User: How does this starting nanobody sit on its target, a lipocalin-like domain-containing protein from Bacteroidota?

Target: MRGFGVFIVVMTTFISCNLSNKKQIENLKETGNNLEGTWKLVYGEIRENDSVVVRDLSKADFIKIINKSHFAFFNQKPKTSEGFYAGAGTYELKGEDYIETLEFIGADNLRNHKFPFKITIKGDSLIQTGLEEIKEAGLKRYIVEKYIRIGYENQINRLN

Nanobody: EVQLVESGGGVVQPGGSLRLSCAASGFSISFATMYWYRQAAGIERELIARIKPDGGTRYVDSVKGRFTISRDNSENTMYLQMNSLRAEDTGLYYCAAQLPIGAAPDDPDYWGQGTLVTVSS

Predicted starting complex, target first:
Amino acid sequence: MRGFGVFIVVMTTFISCNLSNKKQIENLKETGNNLEGTWKLVYGEIRENDSVVVRDLSKADFIKIINKSHFAFFNQKPKTSEGFYAGAGTYELKGEDYIETLEFIGADNLRNHKFPFKITIKGDSLIQTGLEEIKEAGLKRYIVEKYIRIGYENQINRLN
Amino acid sequence: EVQLVESGGGVVQPGGSLRLSCAASGFSISFATMYWYRQAAGIERELIARIKPDGGTRYVDSVKGRFTISRDNSENTMYLQMNSLRAEDTGLYYCAAQLPIGAAPDDPDYWGQGTLVTVSS
Repeated sequence: MRGFGVFIVVMTTFISCNLSNKKQIENLKETGNNLEGTWKLVYGEIRENDSVVVRDLSKADFIKIINKSHFAFFNQKPKTSEGFYAGAGTYELKGEDYIETLEFIGADNLRNHKFPFKITIKGDSLIQTGLEEIKEAGLKRYIVEKYIRIGYENQINRLN
Repeated sequence: EVQLVESGGGVVQPGGSLRLSCAASGFSISFATMYWYRQAAGIERELIARIKPDGGTRYVDSVKGRFTISRDNSENTMYLQMNSLRAEDTGLYYCAAQLPIGAAPDDPDYWGQGTLVTVSS
């Protein structure tokens, strides 16, 4: 059964009538896994060889959009389109194991690369860590990324 | 260990030409966007040209038509051909590289040490 059809949500009152609205109740918007949402990067760290570099996030915005099956990320500077990049693909989630497959990316030789990460989600906070390794390029670096969930609801909650 | 090493700088008269090289080791440039930056005395480092993995190039207006960026992936080397040089082209020229993956700000991931270009009579 696929989670999104053209089904109508029907609220059944309990007070006086027991109607079976099972199909329409099953059409209630499924809450996706806790990973779904729009996420803004608020901390980035790269460890490569004996070096640790903390990213300067004052120069660009990085967001990640995750739905039930796909992720997408966007990096943009506030004053120019130079240096804009984005990518997207599918992911697998088993517990804390979060594997991304890059399927849409501007560098052809990166297409279909898989990146195994660990994630931890606590409410509106997401921590993603793991090895970024591109063996064909000779690159191996460890990342630590921290995100906050953004959107209308999260914006209201942060204001309180 | 990733390294970028520039070479080919020197002293040249106005109207002359130079060819700069950026030899990379420890990674394949075929995966990176490669950049040339220039820094004149007392001025912040400025991007002057870049070449993407697909070969797409971009230049700032002050060098368009005079400078040509190129790459040879088999030699793991990027080049800058500089023609019709002017006194204002004097400066330290850096190559840089950035991977277009993950949470990468606009700052390049790797930098060379620079090579000096002096344009004087």

Advisor: The structures and binding effects described here are all predictions, not experimental findings. Numbering is sequential along each chain.

In the binder's CDR1, F31 lies against target N109, L110, I134, E136 and A137. In CDR2, R50 and R58 form salt bridges with target E82. CDR3 sets I101 against target L110 and I134, pairs D109 with target R55 and R141, and rests Y110 on target E48 and L139.

User: What does the binder substitution Y110→V do?

Advisor: Predicted affinity falls sharply. The tyrosine hydrogen-bonds to target E48 and lies against L139, whereas the valine variant has no reliable bound arrangement. Valine is probably too short to span that surface, and it has no hydroxyl.

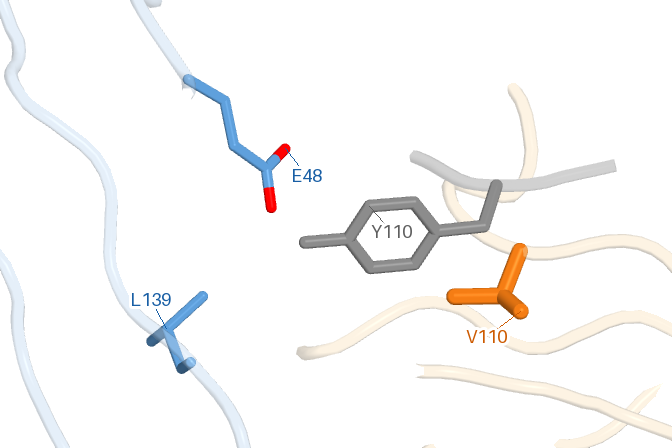
Y110→V beside target E48 and L139, with the old side chain gray, the new one orange and target residues blue. These views use one predicted model apiece and draw its polar contacts as dashes; the text counts only contacts that most of the models share.

User: And R58→T, in CDR2?

Advisor: Predicted binding is essentially unchanged, so the starting design stays. Threonine gives up the salt bridge to target E82 and finds no lasting partner. That bridge may be dispensable because binder R50 also pairs with E82.

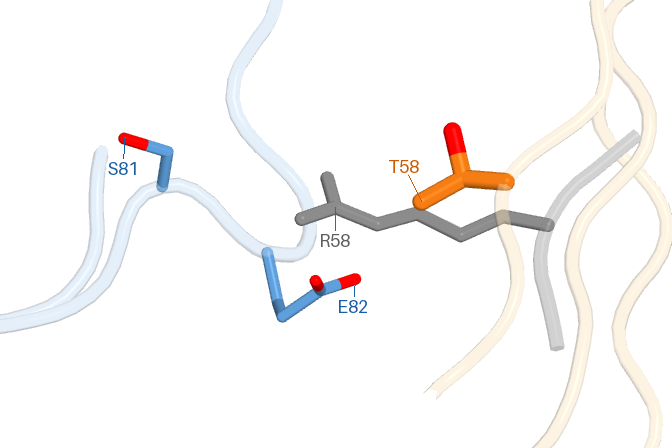
R58→T with target S81 and E82.

User: How does L99→Y in CDR3 fare?

Advisor: It ranks about the same and is not kept. Tyrosine retains leucine's contact with target L139, adding packing against A137 and a hydrogen bond to its backbone. However, binder F27 and Y110 lose target L139, and I101 loses target I134, which may cancel the gain.

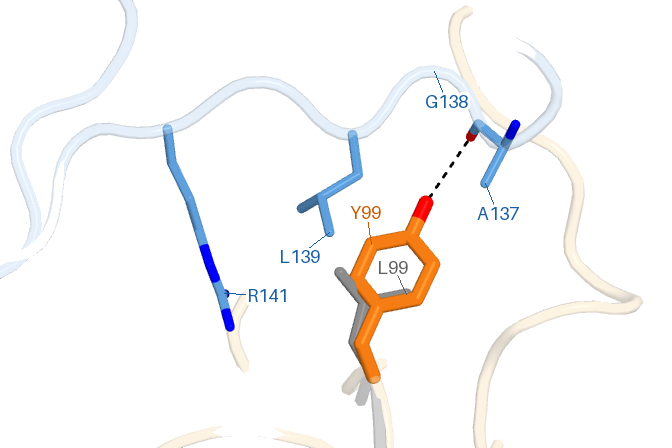
L99→Y with target A137, G138, L139 and R141.

User: What about S28→T, in CDR1?

Advisor: The calculation has no real preference, so serine stays. Both residues touch target A137 and share a backbone hydrogen bond with it. Threonine adds a bond to the backbone of target E136, but losses elsewhere, including binder S30's bond to target N109, perhaps offset it.

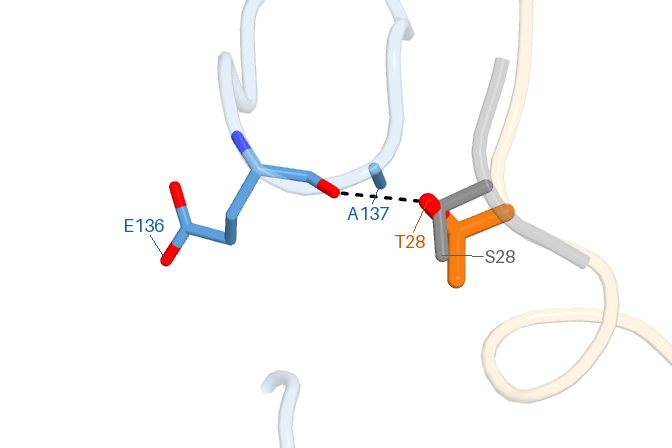
S28→T with target E136 and A137.

User: What happens with F31→Q in the same loop?

Advisor: It is expected to reduce affinity greatly. The phenylalanine ring covers a patch that includes target L110, I134 and A137, and with glutamine the binder cannot be placed with confidence. A polar amide seems a poor match for those hydrophobic side chains.

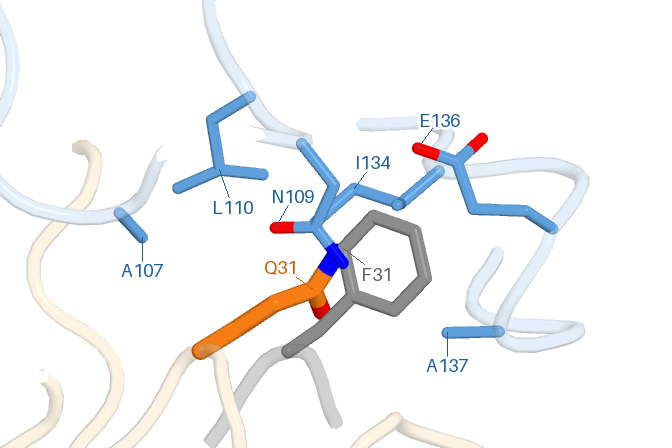
F31→Q with target A107, N109, L110, I134, E136 and A137.

User: And P105→G, in CDR3?

Advisor: Predicted binding is improved, making this the best design so far. Proline rests against target R55, while glycine only grazes D56, L57, A60 and N75. Its binder neighbors gain backbone hydrogen bonds, A103 to target R55 and D106 to target K77. Removing the rigid ring plausibly lets the loop settle into them.

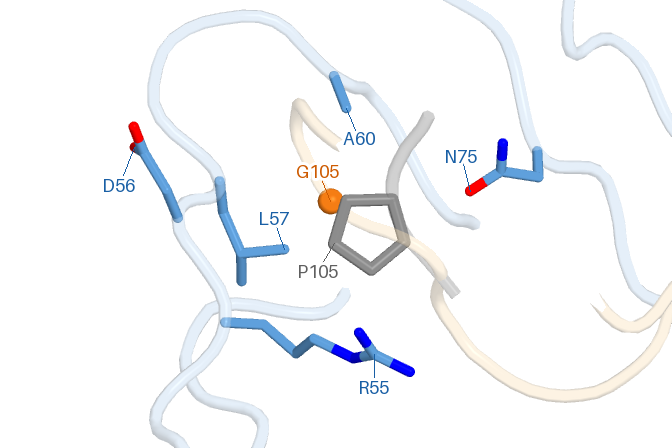
P105→G with target R55, D56, L57, A60 and N75.

User: With G105 in place, what does S28→L do?

Advisor: It ranks worse and is dropped. Leucine keeps serine's packing and backbone bond with target A137, and binder I101 even gains contact with target I105. The contacts do not explain the decline.

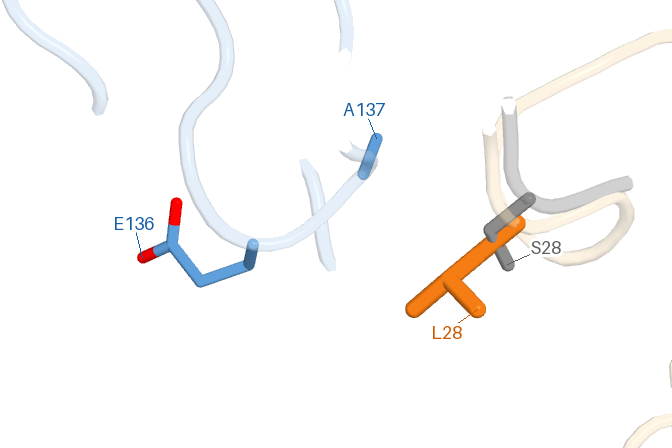
S28→L with target E136 and A137.

User: How does P100→Q in CDR3 compare?

Advisor: Predicted affinity rises, and Q100 is carried forward with G105. Proline touches target L110, while glutamine lies against Y85. Binder I101 now packs against target L102 and L110, and binder K52 bonds to the backbone of target F84. The benefit may come from the new side-chain contact, a freer backbone, or both.

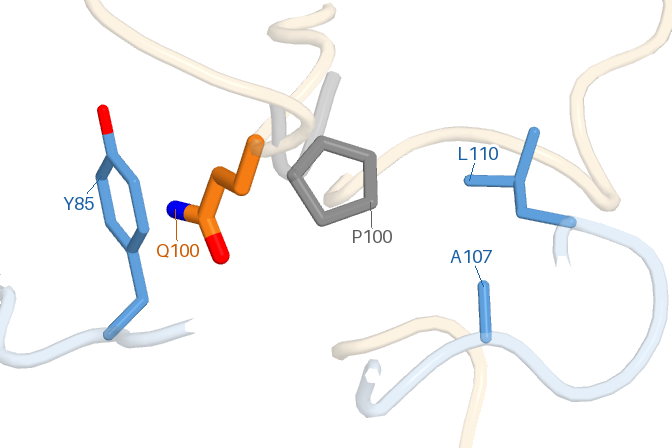
P100→Q with target Y85, A107 and L110.

User: What about nearby G102→L?

Advisor: This step is strongly disfavored by the calculation. Leucine reaches target F115 and F117, but glycine's backbone hydrogen bond to target Y85 disappears. Binder A103 also loses target L41 and R55, and K52 loses its bond to target F84. Making room for a side chain here probably distorts the loop.

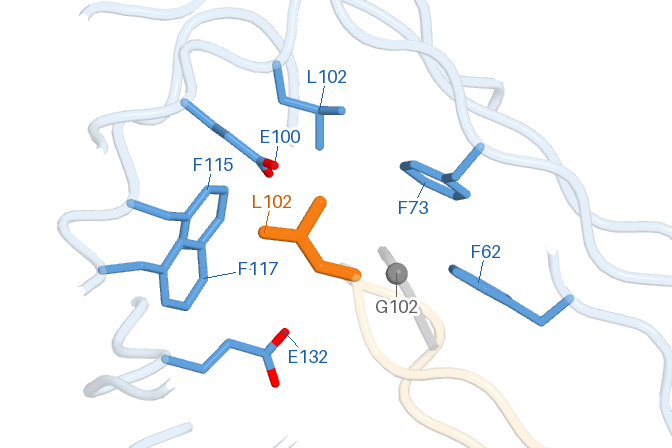
G102→L with target F62, F73, F115, F117 and E132.

User: And Y110→E?

Advisor: Predicted binding is greatly reduced. Tyrosine's contacts with target E48 and L139 give way to a complex too uncertain to interpret. Glutamate lacks the ring and would bring a negative charge near E48, both likely costs.

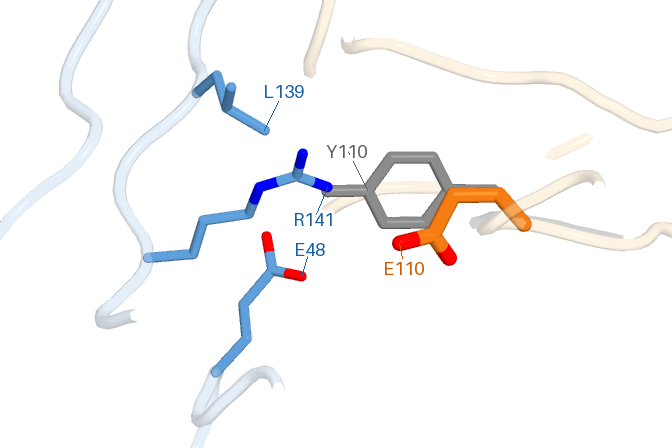
Y110→E laid onto the earlier design's pose, with target E48, L139 and R141.

User: What does Q100→E do?

Advisor: It is expected to enhance affinity, and E100 joins G105 in the best design so far. Glutamate lies against target Y85 as glutamine does. Elsewhere, binder I101 gains target I134, and framework residue E1 touches target N49. That packing may help, but no salt bridge appears to explain why the charge is preferred.

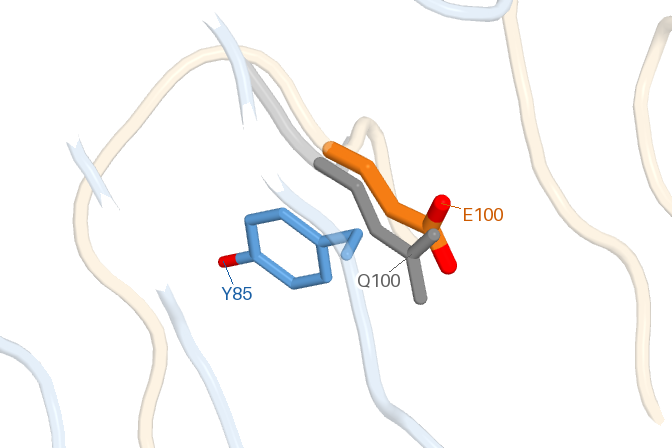
Q100→E with target Y85.

User: And E100→Y at that same binder position?

Advisor: It ranks far worse, so glutamate stays. Tyrosine lies against target A107 instead of Y85. Binder I101 loses target L102, A103 loses target L41, and E1 loses target N49. The bulky ring appears to change how CDR3 is seated.

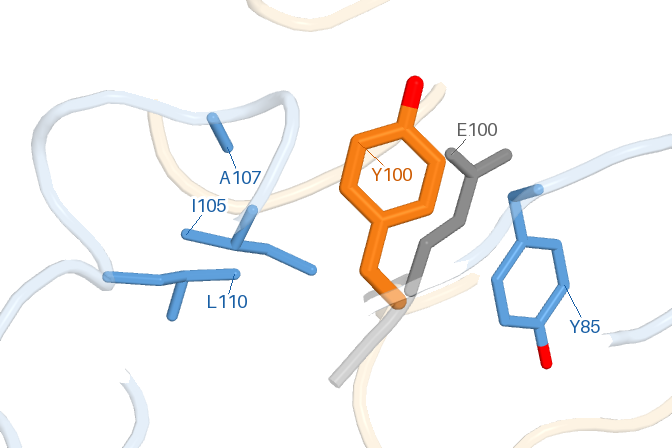
E100→Y with target Y85, I105, A107 and L110.

User: How does S28→I fare?

Advisor: Predicted affinity holds about level, and serine is retained. Isoleucine has the same packing and backbone hydrogen bond with target A137, so its extra bulk seems to add nothing.

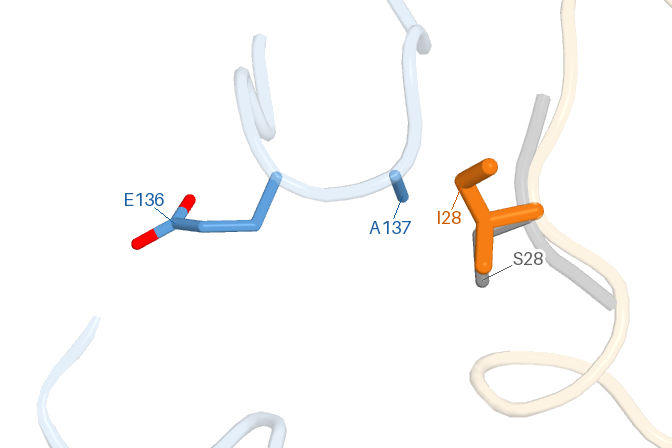
S28→I with target E136 and A137.

User: What happens with D106→K, in CDR3?

Advisor: Predicted affinity drops steeply. In the best design so far, aspartate hydrogen-bonds to target S58 and to the backbone of S58, K59 and A60, despite the nearby negative charge of target D56. Lysine makes no stable contact, the binder shifts, and its I101 loses target L102 and L110. A short carboxylate can accept bonds from backbone amides and lysine cannot, which probably outweighs any relief of charge repulsion.

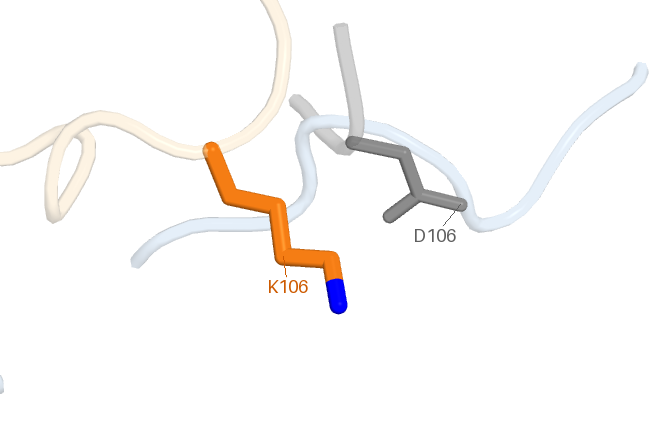
D106→K with the old binder laid onto the new pose and no target residue near enough to draw.

User: And Y110→N?

Advisor: The calculation heavily disfavors it. Tyrosine here hydrogen-bonds to target E48 and R141 while touching L139, and the asparagine variant yields no dependable placement. Asparagine can form hydrogen bonds, but like valine and glutamate it presumably lacks the necessary reach and flat surface.

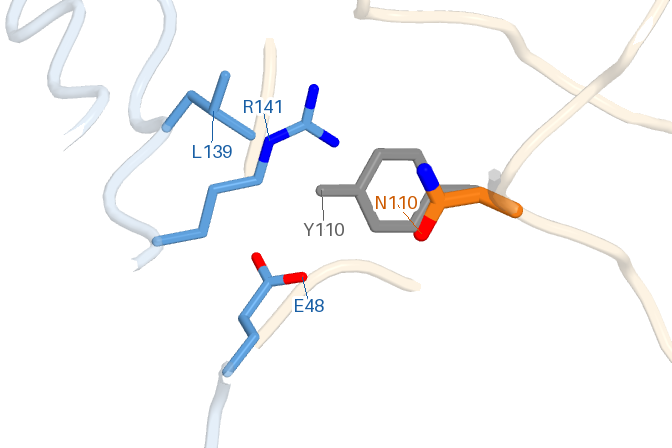
Y110→N laid onto the earlier design's pose, with target E48, L139 and R141.

User: Which design ranks best overall?

Advisor: The one carrying P100→E and P105→G. It ranks far better than the start, and its interface is predicted with confidence.

Sequence: EVQLVESGGGVVQPGGSLRLSCAASGFSISFATMYWYRQAAGIERELIARIKPDGGTRYVDSVKGRFTISRDNSENTMYLQMNSLRAEDTGLYYCAAQLEIGAAGDDPDYWGQGTLVTVSS

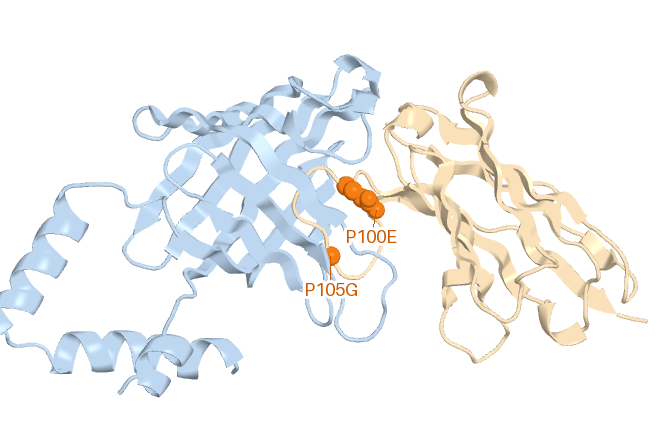
The final complex, with the target pale blue, the binder pale orange and the changed binder positions 100 and 105 as orange spheres.

User: So what does this target want from a binder?

Advisor: The predictions favor aromatic side chains at two binder positions: F31 on the hydrophobic patch around target L110 and I134, and Y110 across target E48, L139 and R141. In CDR3 they also favor glutamate at 100 against target Y85, glycine at 102 and 105, and aspartate at 106 bonding into the target's S58 to A60 loop. Binder I101 supplies hydrophobic packing and D109 supplies salt bridges, though no step tests either directly.

They argue against trading those aromatics for smaller or polar residues, adding bulk such as tyrosine at 100 or leucine at 102, and reversing the charge at 106. The substitutions at binder positions 28, 58 and 99 bring no predicted gain, and leucine at 28 ranks worse. A new contact appears to help only when the rest of CDR3 stays well seated.